Engineer: A tyrosine stands out from a helix at this site on the target, the FAD assembly factor SdhE from a Rhodobiaceae bacterium.

The target sequence is: MNKILIRKLIYRSWHRGTKELDMILGNFAESNLHNLNETELNEYLVILDEEDPDLYQWLVNNQNPNKNIDMNIINKIRNFINDNKISYD

The starting minibinder, 90 residues long, is: VRELIERVRREYRRVAGRLSEDLREAIRALLRAVERAEEDLDEDWEENLRRHLNRVAEAYNRQPNRGSREIRRLFILVVDLFFEVLAENQ

Modelled complex:
Amino acid sequence: MNKILIRKLIYRSWHRGTKELDMILGNFAESNLHNLNETELNEYLVILDEEDPDLYQWLVNNQNPNKNIDMNIINKIRNFINDNKISYD
Amino acid sequence: VRELIERVRREYRRVAGRLSEDLREAIRALLRAVERAEEDLDEDWEENLRRHLNRVAEAYNRQPNRGSREIRRLFILVVDLFFEVLAENQ
């Protein structure tokens, strides 16, 4: 069950339509989703439903969400970006 | 799977006039491929469906109004349909 969900989330991560977010989320998903439990995978799915401008502000510009978003996953993605020295300016 | 096919068709009809020809053709081709796979799984069914899904995604990325909630929802449903077929045949 989790295998199909992980494959779907990886596909959706690569297909945002913004090159920068595709690279951030696609690489994060390939490297990390297999380590997430079911609750965390569902939290990631909720984050993938958010709009690209919001995700860019939260993940790249380090702006905090002004809505009820799970910071656990946001922080994991931010740490991935920092660890891989990704720059999208 | 049959339920998702019908949901994709309903959403497609709602927004078809706002889609590029490339995206319309890609979605229709994927739906035909899904219907064929539901009737007879050949040896390459998954790779064939994945190629169709990738063509939908490529056309979606070129869609000027892809930020529209309805068009994004249609794309998400198409992705969900592919993975439902995959799950059904594991």
């Amino acid at each position: 069950m989790n295998k199909i969900l992980i494959r779907k989330l990886i596909y959706r991560s690569w297909h945002r339509g913004t090159k920068e977010l595709d690279m951030i989320l696609g690489n994060f998903a390939e490297s990390n989703l297999h380590n997430l439990n079911e609750t965390e995978l569902n939290e990631y799915l909720v984050i993938l439903d958010e709009e690209d401008p919001d995700l860019y502000q939260w993940l790249v510009n380090n702006q905090n969400p002004n809505k009820n978003i799970d910071m656990n996953i946001i922080n994991k993605i931010r740490n991935f970006i920092n660890d891989n020295k990704i720059s999208y300016d | 799977v049959r339920e998702l096919i019908e949901r994709v068709r309903r959403e497609y009809r709602r927004v078809a006039g706002r889609l590029s020809e490339d995206l319309r053709e890609a979605i229709r081709a994927l739906l035909r491929a899904v219907e064929r796979a539901e009737e007879d799984l050949d040896e390459d069914w998954e790779e064939n469906l994945r190629r169709h899904l990738n063509r939908v995604a490529e056309a979606y990325n070129r869609q000027p109004n892809r930020g529209s909630r309805e068009i994004r929802r249609l794309f998400i449903l198409v992705v969900d349909l592919f993975f439902e077929v995959l799950a059904e045949n594991q």

How do they meet?

Analyst: All structures and outcomes here are computed predictions, so real binding may differ. That tyrosine is the target's Tyr11, contacted by binder helices 3 and 4. The target also presents Ile4, the basic Arg7, Lys8 and Arg12, a loop containing His15 and Gly17, and an acidic stretch around Asp49.

Engineer: The first candidate changes binder arginine 7 to alanine, glutamate 11 to glutamine, alanine 16 to arginine and glutamate 38 to methionine. What happens?

Analyst: Predicted affinity is essentially unchanged. These positions on helices 1 and 2 make no lasting target contact before or after. The starting design remains the current lead.

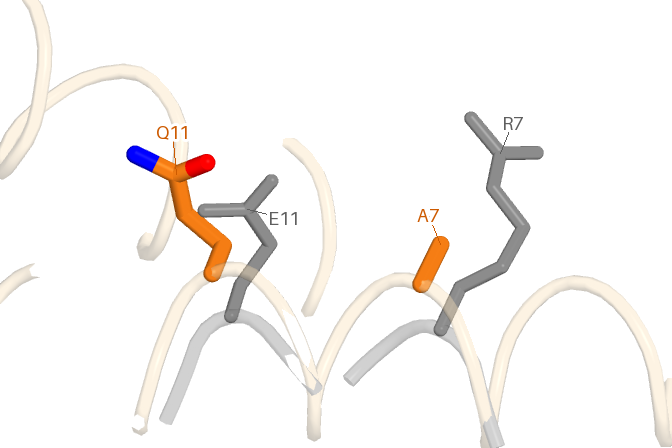
Binder arginine 7 to alanine and glutamate 11 to glutamine, with old side chains gray and new ones orange; target residues, blue in other close-ups, are too distant to appear. Here and below, any dashes link polar atoms that lie close in one sampled model; a bond that most other predictions lack is treated as absent in the text.

Engineer: What about alanine 57 to leucine and isoleucine 76 to aspartate?

Analyst: That candidate is predicted to bind worse. Asp76 forms a salt bridge with target Arg12, but Leu57 touches only target His15, and binder Leu53 and Asn54 lose their hydrogen bonds to target Tyr11. Charge pairing may not repay a looser hold on the tyrosine.

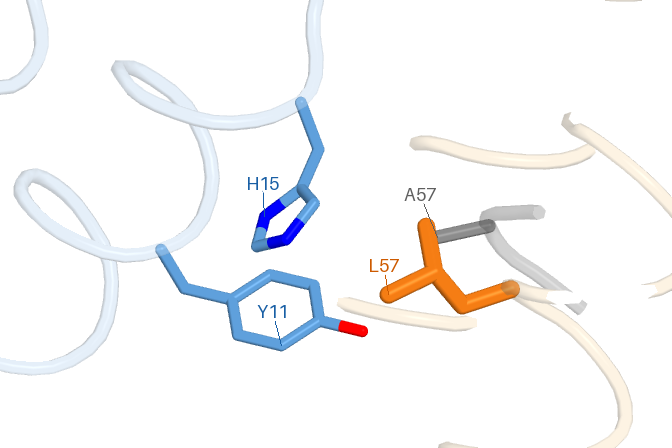
Alanine 57 to leucine, beside target Tyr11 and His15.

Engineer: And glutamate 46 to glutamine, phenylalanine 75 to valine, isoleucine 76 to valine and aspartate 80 to glutamine?

Analyst: The predicted effect is strongly negative, and no reliable binding arrangement emerges. The original acids pair with target Arg7 and Lys8, while Phe75 and Ile76 cover target His15 and Arg12. Losing charge and bulk together could explain it. The current lead stays.

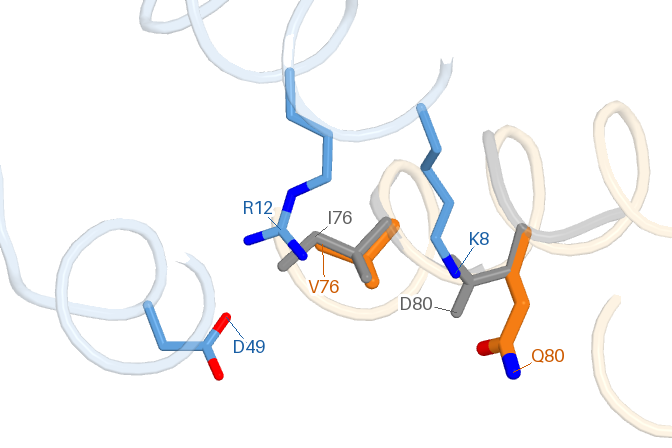
Aspartate 80 to glutamine and isoleucine 76 to valine, overlaid on the earlier pose near target Lys8, Arg12 and Asp49.

Engineer: How about asparagine 61 to isoleucine and leucine 86 to valine?

Analyst: Predicted affinity is higher, making this the current lead. On helix 3, Ile61 rests against target Gly17, where asparagine has no steady contact. Glycine leaves its backbone accessible, which may suit a nonpolar neighbor. Val86 only grazes target Ile4, which leucine packs against, while binder Val79 gains contact with target Arg12. Neither replacement can take sole credit.

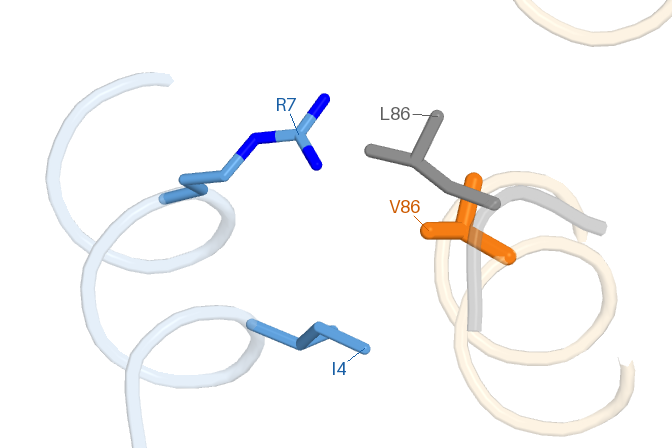
Leucine 86 to valine, near target Ile4 and Arg7.

Engineer: What comes of phenylalanine 75 to tyrosine and alanine 87 to lysine?

Analyst: The candidate is predicted to bind more tightly, and both helix 4 replacements carry forward. Phenylalanine lies against target His15, whereas tyrosine, with its added hydroxyl, hydrogen-bonds to that residue's backbone. Position 87 skims target Ile4 either way, and binder Arg50 gains contact with target Tyr11. The hydrogen bond is a plausible cause, though not an isolated one.

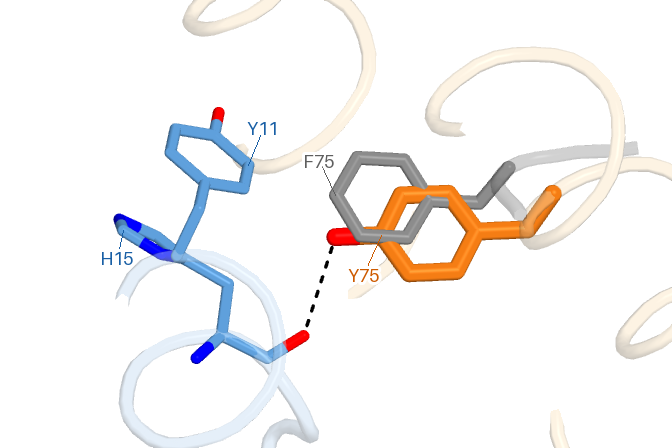
Phenylalanine 75 to tyrosine, beside target Tyr11 and His15.

Engineer: And arginine 50 to phenylalanine, alanine 57 to methionine, isoleucine 76 to valine and lysine 87 back to alanine?

Analyst: Together their predicted effect is positive, and this becomes the current lead. Phe50 keeps contact with target Tyr11 while removing a positive charge near target Arg7. Met57 offers a longer, flexible chain to target Tyr11 and His15, Val76 still meets target Arg12, and Ala87 settles against target Ile4. Binder Arg72 gains a hydrogen bond to target Leu48's backbone, while binder Leu53 loses its own to the tyrosine. Less repulsion and fuller packing may both contribute.

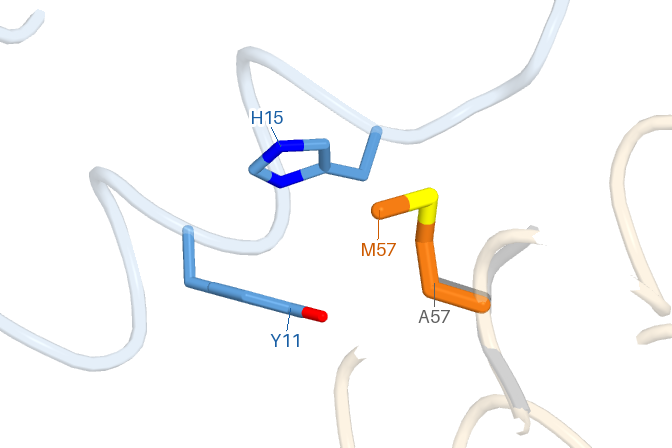
Alanine 57 to methionine, beside target Tyr11 and His15.

Engineer: What about tyrosine 75 to tryptophan and phenylalanine 83 to arginine?

Analyst: Predicted affinity is far lower, with no convincing docked structure. In the current lead, Phe83 nestles among target Ile4, Arg7, Lys8 and Tyr11. Arginine would bring positive charge into that basic patch, and tryptophan lacks the hydroxyl of Tyr75.

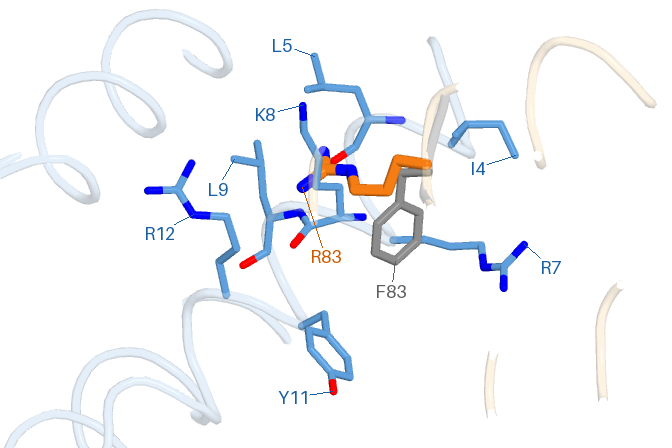
Phenylalanine 83 to arginine, overlaid on the earlier pose among target residues including Ile4, Arg7, Lys8 and Tyr11.

Engineer: How does asparagine 54 to methionine fare with methionine 57 to valine?

Analyst: This candidate is predicted to bind much more weakly, and its placement is uncertain. Methionine cannot readily reproduce Asn54's hydrogen bond to target Tyr11, and branched valine may fit poorly where Met57 spans target Tyr11 and His15.

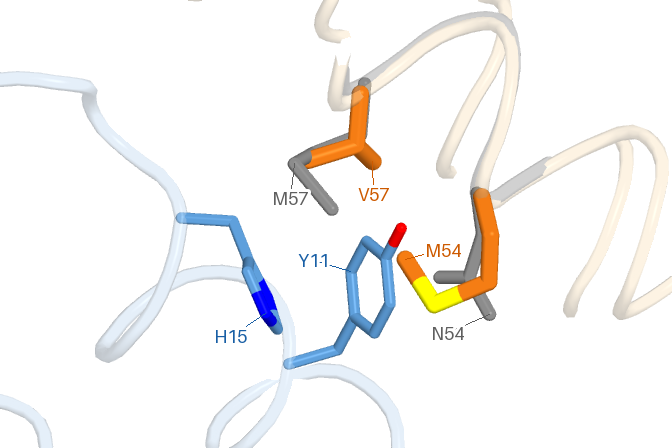
Methionine 57 to valine and asparagine 54 to methionine, overlaid on the earlier pose by target Tyr11 and His15.

Engineer: And glutamate 46 to aspartate with phenylalanine 83 to valine?

Analyst: The predicted effect is sharply negative, leaving no dependable pose. Both side chains shrink, so aspartate may fall short of target Arg7, and valine may leave a gap where the ring sits between target Ile4 and Tyr11.

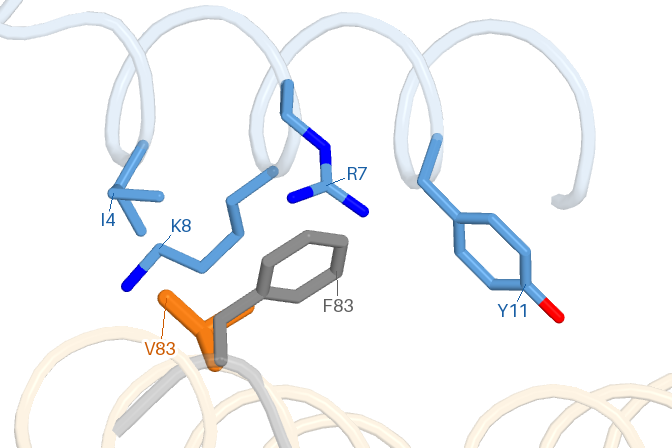
Phenylalanine 83 to valine, overlaid on the earlier pose with target Ile4, Arg7, Lys8 and Tyr11.

Engineer: What follows from isoleucine 61 to aspartate and tyrosine 75 to methionine?

Analyst: The pair is predicted to bind far worse. Position 61 lets go of target Gly17, and position 75 loses its hydrogen bond to target His15. Binder Arg66 also stops packing against that glycine. A new salt bridge from binder Arg72 to target Glu51 apparently cannot compensate for releasing the loop.

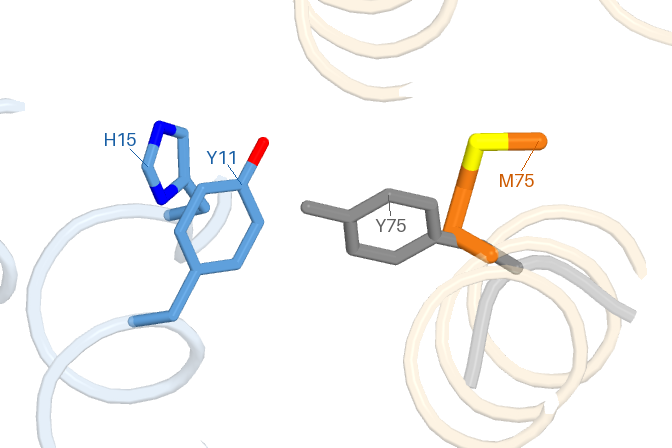
Tyrosine 75 to methionine, near target Tyr11 and His15.

Engineer: How about arginine 72 to asparagine and valine 86 to isoleucine?

Analyst: Predicted affinity is much lower. Although close to the target's positive Arg12 and Arg16, Arg72 hydrogen-bonds to the backbone of target Leu48 and Asp49. The shorter asparagine holds no contact. Position 86 stays marginal either way, so the lost arginine is the likelier cause.

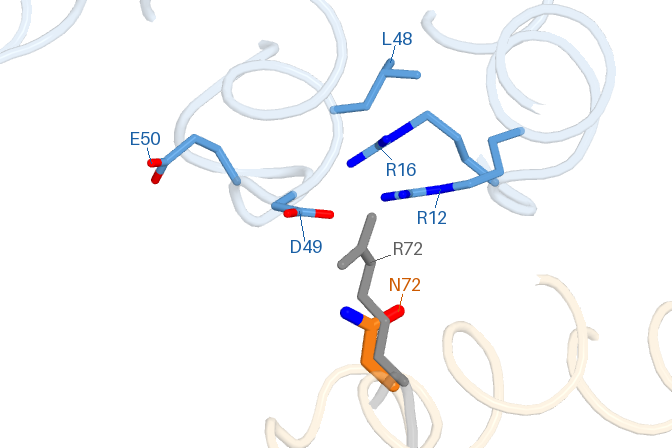
Arginine 72 to asparagine, with target Arg12, Arg16, Leu48, Asp49 and Glu50.

Engineer: And methionine 57 to alanine, isoleucine 61 to aspartate, arginine 72 to glutamine and tyrosine 75 to alanine?

Analyst: These have a large negative predicted effect. Ala57 keeps the same partners, but Asp61 trades packing for likely repulsion from target Asp22. Gln72 merely brushes the target and Ala75 has no steady contact, so both positions lose their bonds to the target backbone.

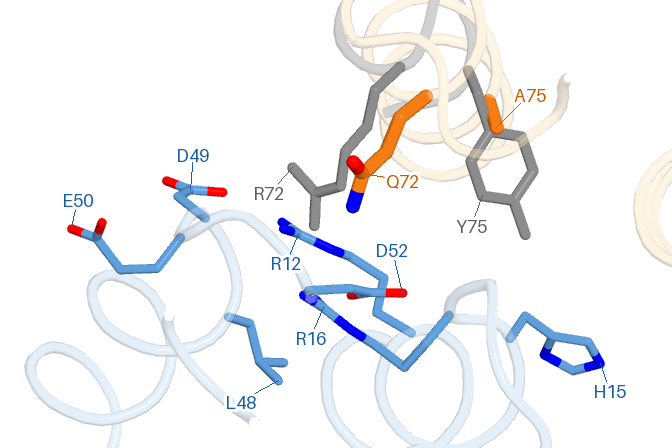
Arginine 72 to glutamine and tyrosine 75 to alanine, with target residues including His15, Arg16, Leu48 and Asp49.

Engineer: What about valine 76 to threonine and aspartate 80 to glutamate?

Analyst: The candidate is predicted to bind far more weakly. The binder shifts, losing Val76's packing against target Arg12, Asp80's salt bridge to target Lys8 and contacts farther away. Added polarity or length may be enough to unseat this part of helix 4.

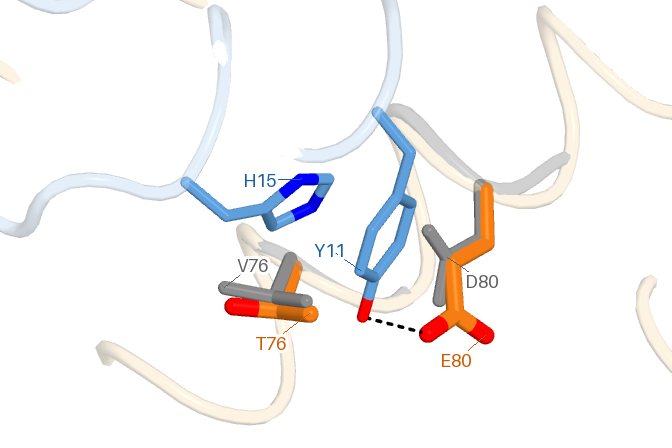
Aspartate 80 to glutamate and valine 76 to threonine, with the old binder overlaid on the new pose near target Tyr11 and His15.

Engineer: And valine 76 to tryptophan with alanine 87 to isoleucine?

Analyst: Much lower affinity is predicted, without a trustworthy pose. The smaller residues already touch target Arg12 and Ile4, respectively, so extra bulk may push helix 4 away.

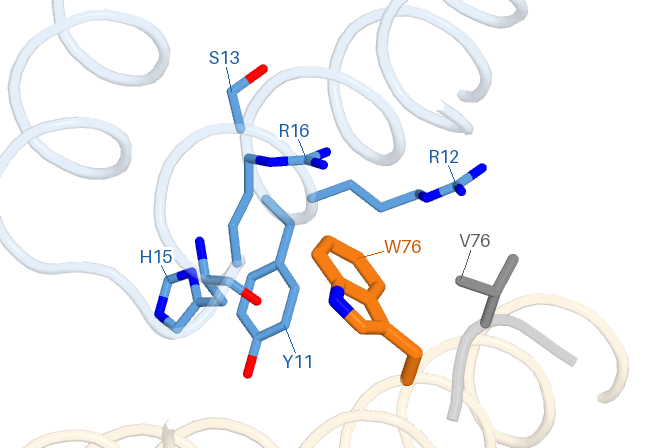
Valine 76 to tryptophan, with target Tyr11, Arg12, Ser13, His15 and Arg16.

Engineer: What of leucine 53 to arginine, arginine 69 to asparagine, tyrosine 75 to leucine and valine 76 to leucine?

Analyst: This one is predicted to bind much worse and cannot be placed with confidence. In the current lead, these positions pack against target Tyr11, pair with target Glu51, hydrogen-bond to target His15 and touch target Arg12, respectively. Disturbing any of them could contribute.

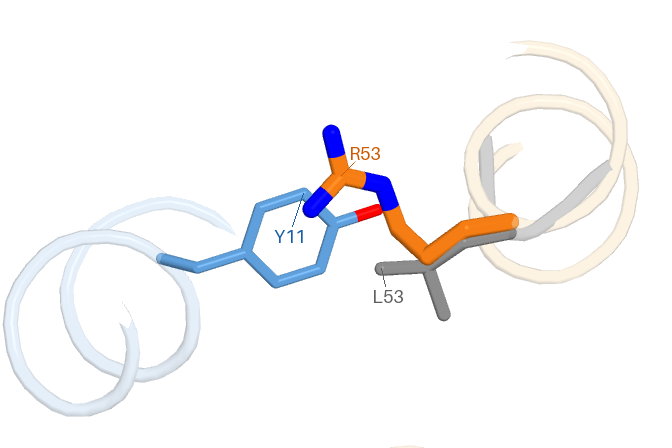
Leucine 53 to arginine, overlaid on the earlier pose beside target Tyr11.

Engineer: How do isoleucine 61 to serine and valine 76 to glutamine compare?

Analyst: Their predicted effect is heavily negative, with no clear bound arrangement. Polar groups replace the nonpolar ones lying against target Gly17 and Arg12, and may be costly to bury without hydrogen-bond partners.

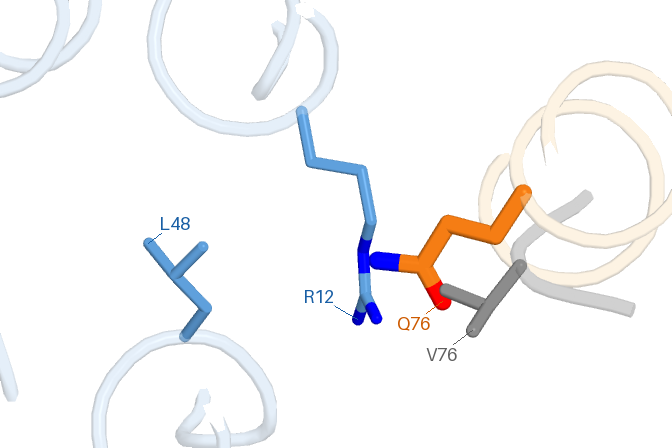
Valine 76 to glutamine, near target Arg12 and Leu48.

Engineer: And phenylalanine 50 to tyrosine with asparagine 54 to tyrosine?

Analyst: Predicted affinity is far lower than the current lead's, and the pose is unresolved. Phe50 packs against target Tyr11 and Asn54 hydrogen-bonds to it. A further large ring might crowd that space, though the hydroxyl at position 50 could also matter.

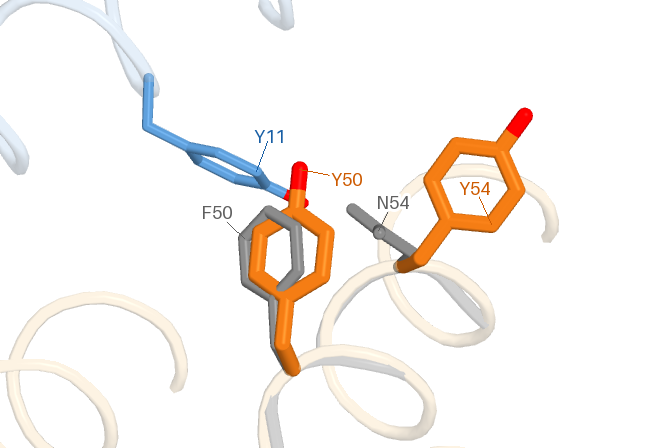
Phenylalanine 50 to tyrosine and asparagine 54 to tyrosine, overlaid on the earlier pose beside target Tyr11.

Engineer: Which design comes out best overall?

Analyst: The current lead, which is predicted to bind far better than the start. It carries Phe50, Met57, Ile61, Tyr75, Val76 and Val86, with position 87 back to alanine.

Its sequence is: VRELIERVRREYRRVAGRLSEDLREAIRALLRAVERAEEDLDEDWEENLFRHLNRVMEAYIRQPNRGSREIRRLYVLVVDLFFEVVAENQ

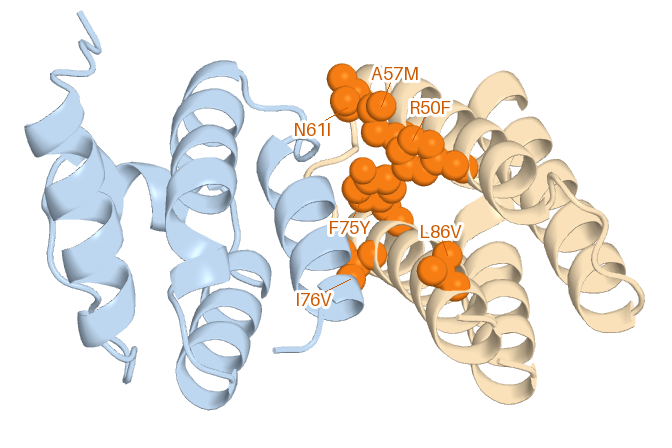
The whole final complex, with the target pale blue, the binder pale orange and side chains that differ from the start as orange spheres.

Engineer: So what does this target want from a binder?

Analyst: The predictions favor a nonpolar cradle for target Tyr11, made of binder Phe50, Leu53, Met57, Val79 and Phe83, with Asn54 supplying a hydrogen bond. They favor isoleucine at 61 against target Gly17, and side chains that can bond to the target's backbone: Arg66, Arg72 and Tyr75. Binder Glu46, Asp80 and Arg69 complement target Arg7, Lys8 and Glu51, while compact Val76 and Ala87 fit against target Arg12 and Ile4.

Because the replacements come in groups, individual preferences remain inferences. The predictions argue against positive charge or a small residue at 83, polar residues at 61, polar or bulky ones at 76, and giving up the hydrogen bonds at 54, 72 and 75. Even swapping one acid for the other at 46 or 80 calls for caution, since reach may matter as much as charge.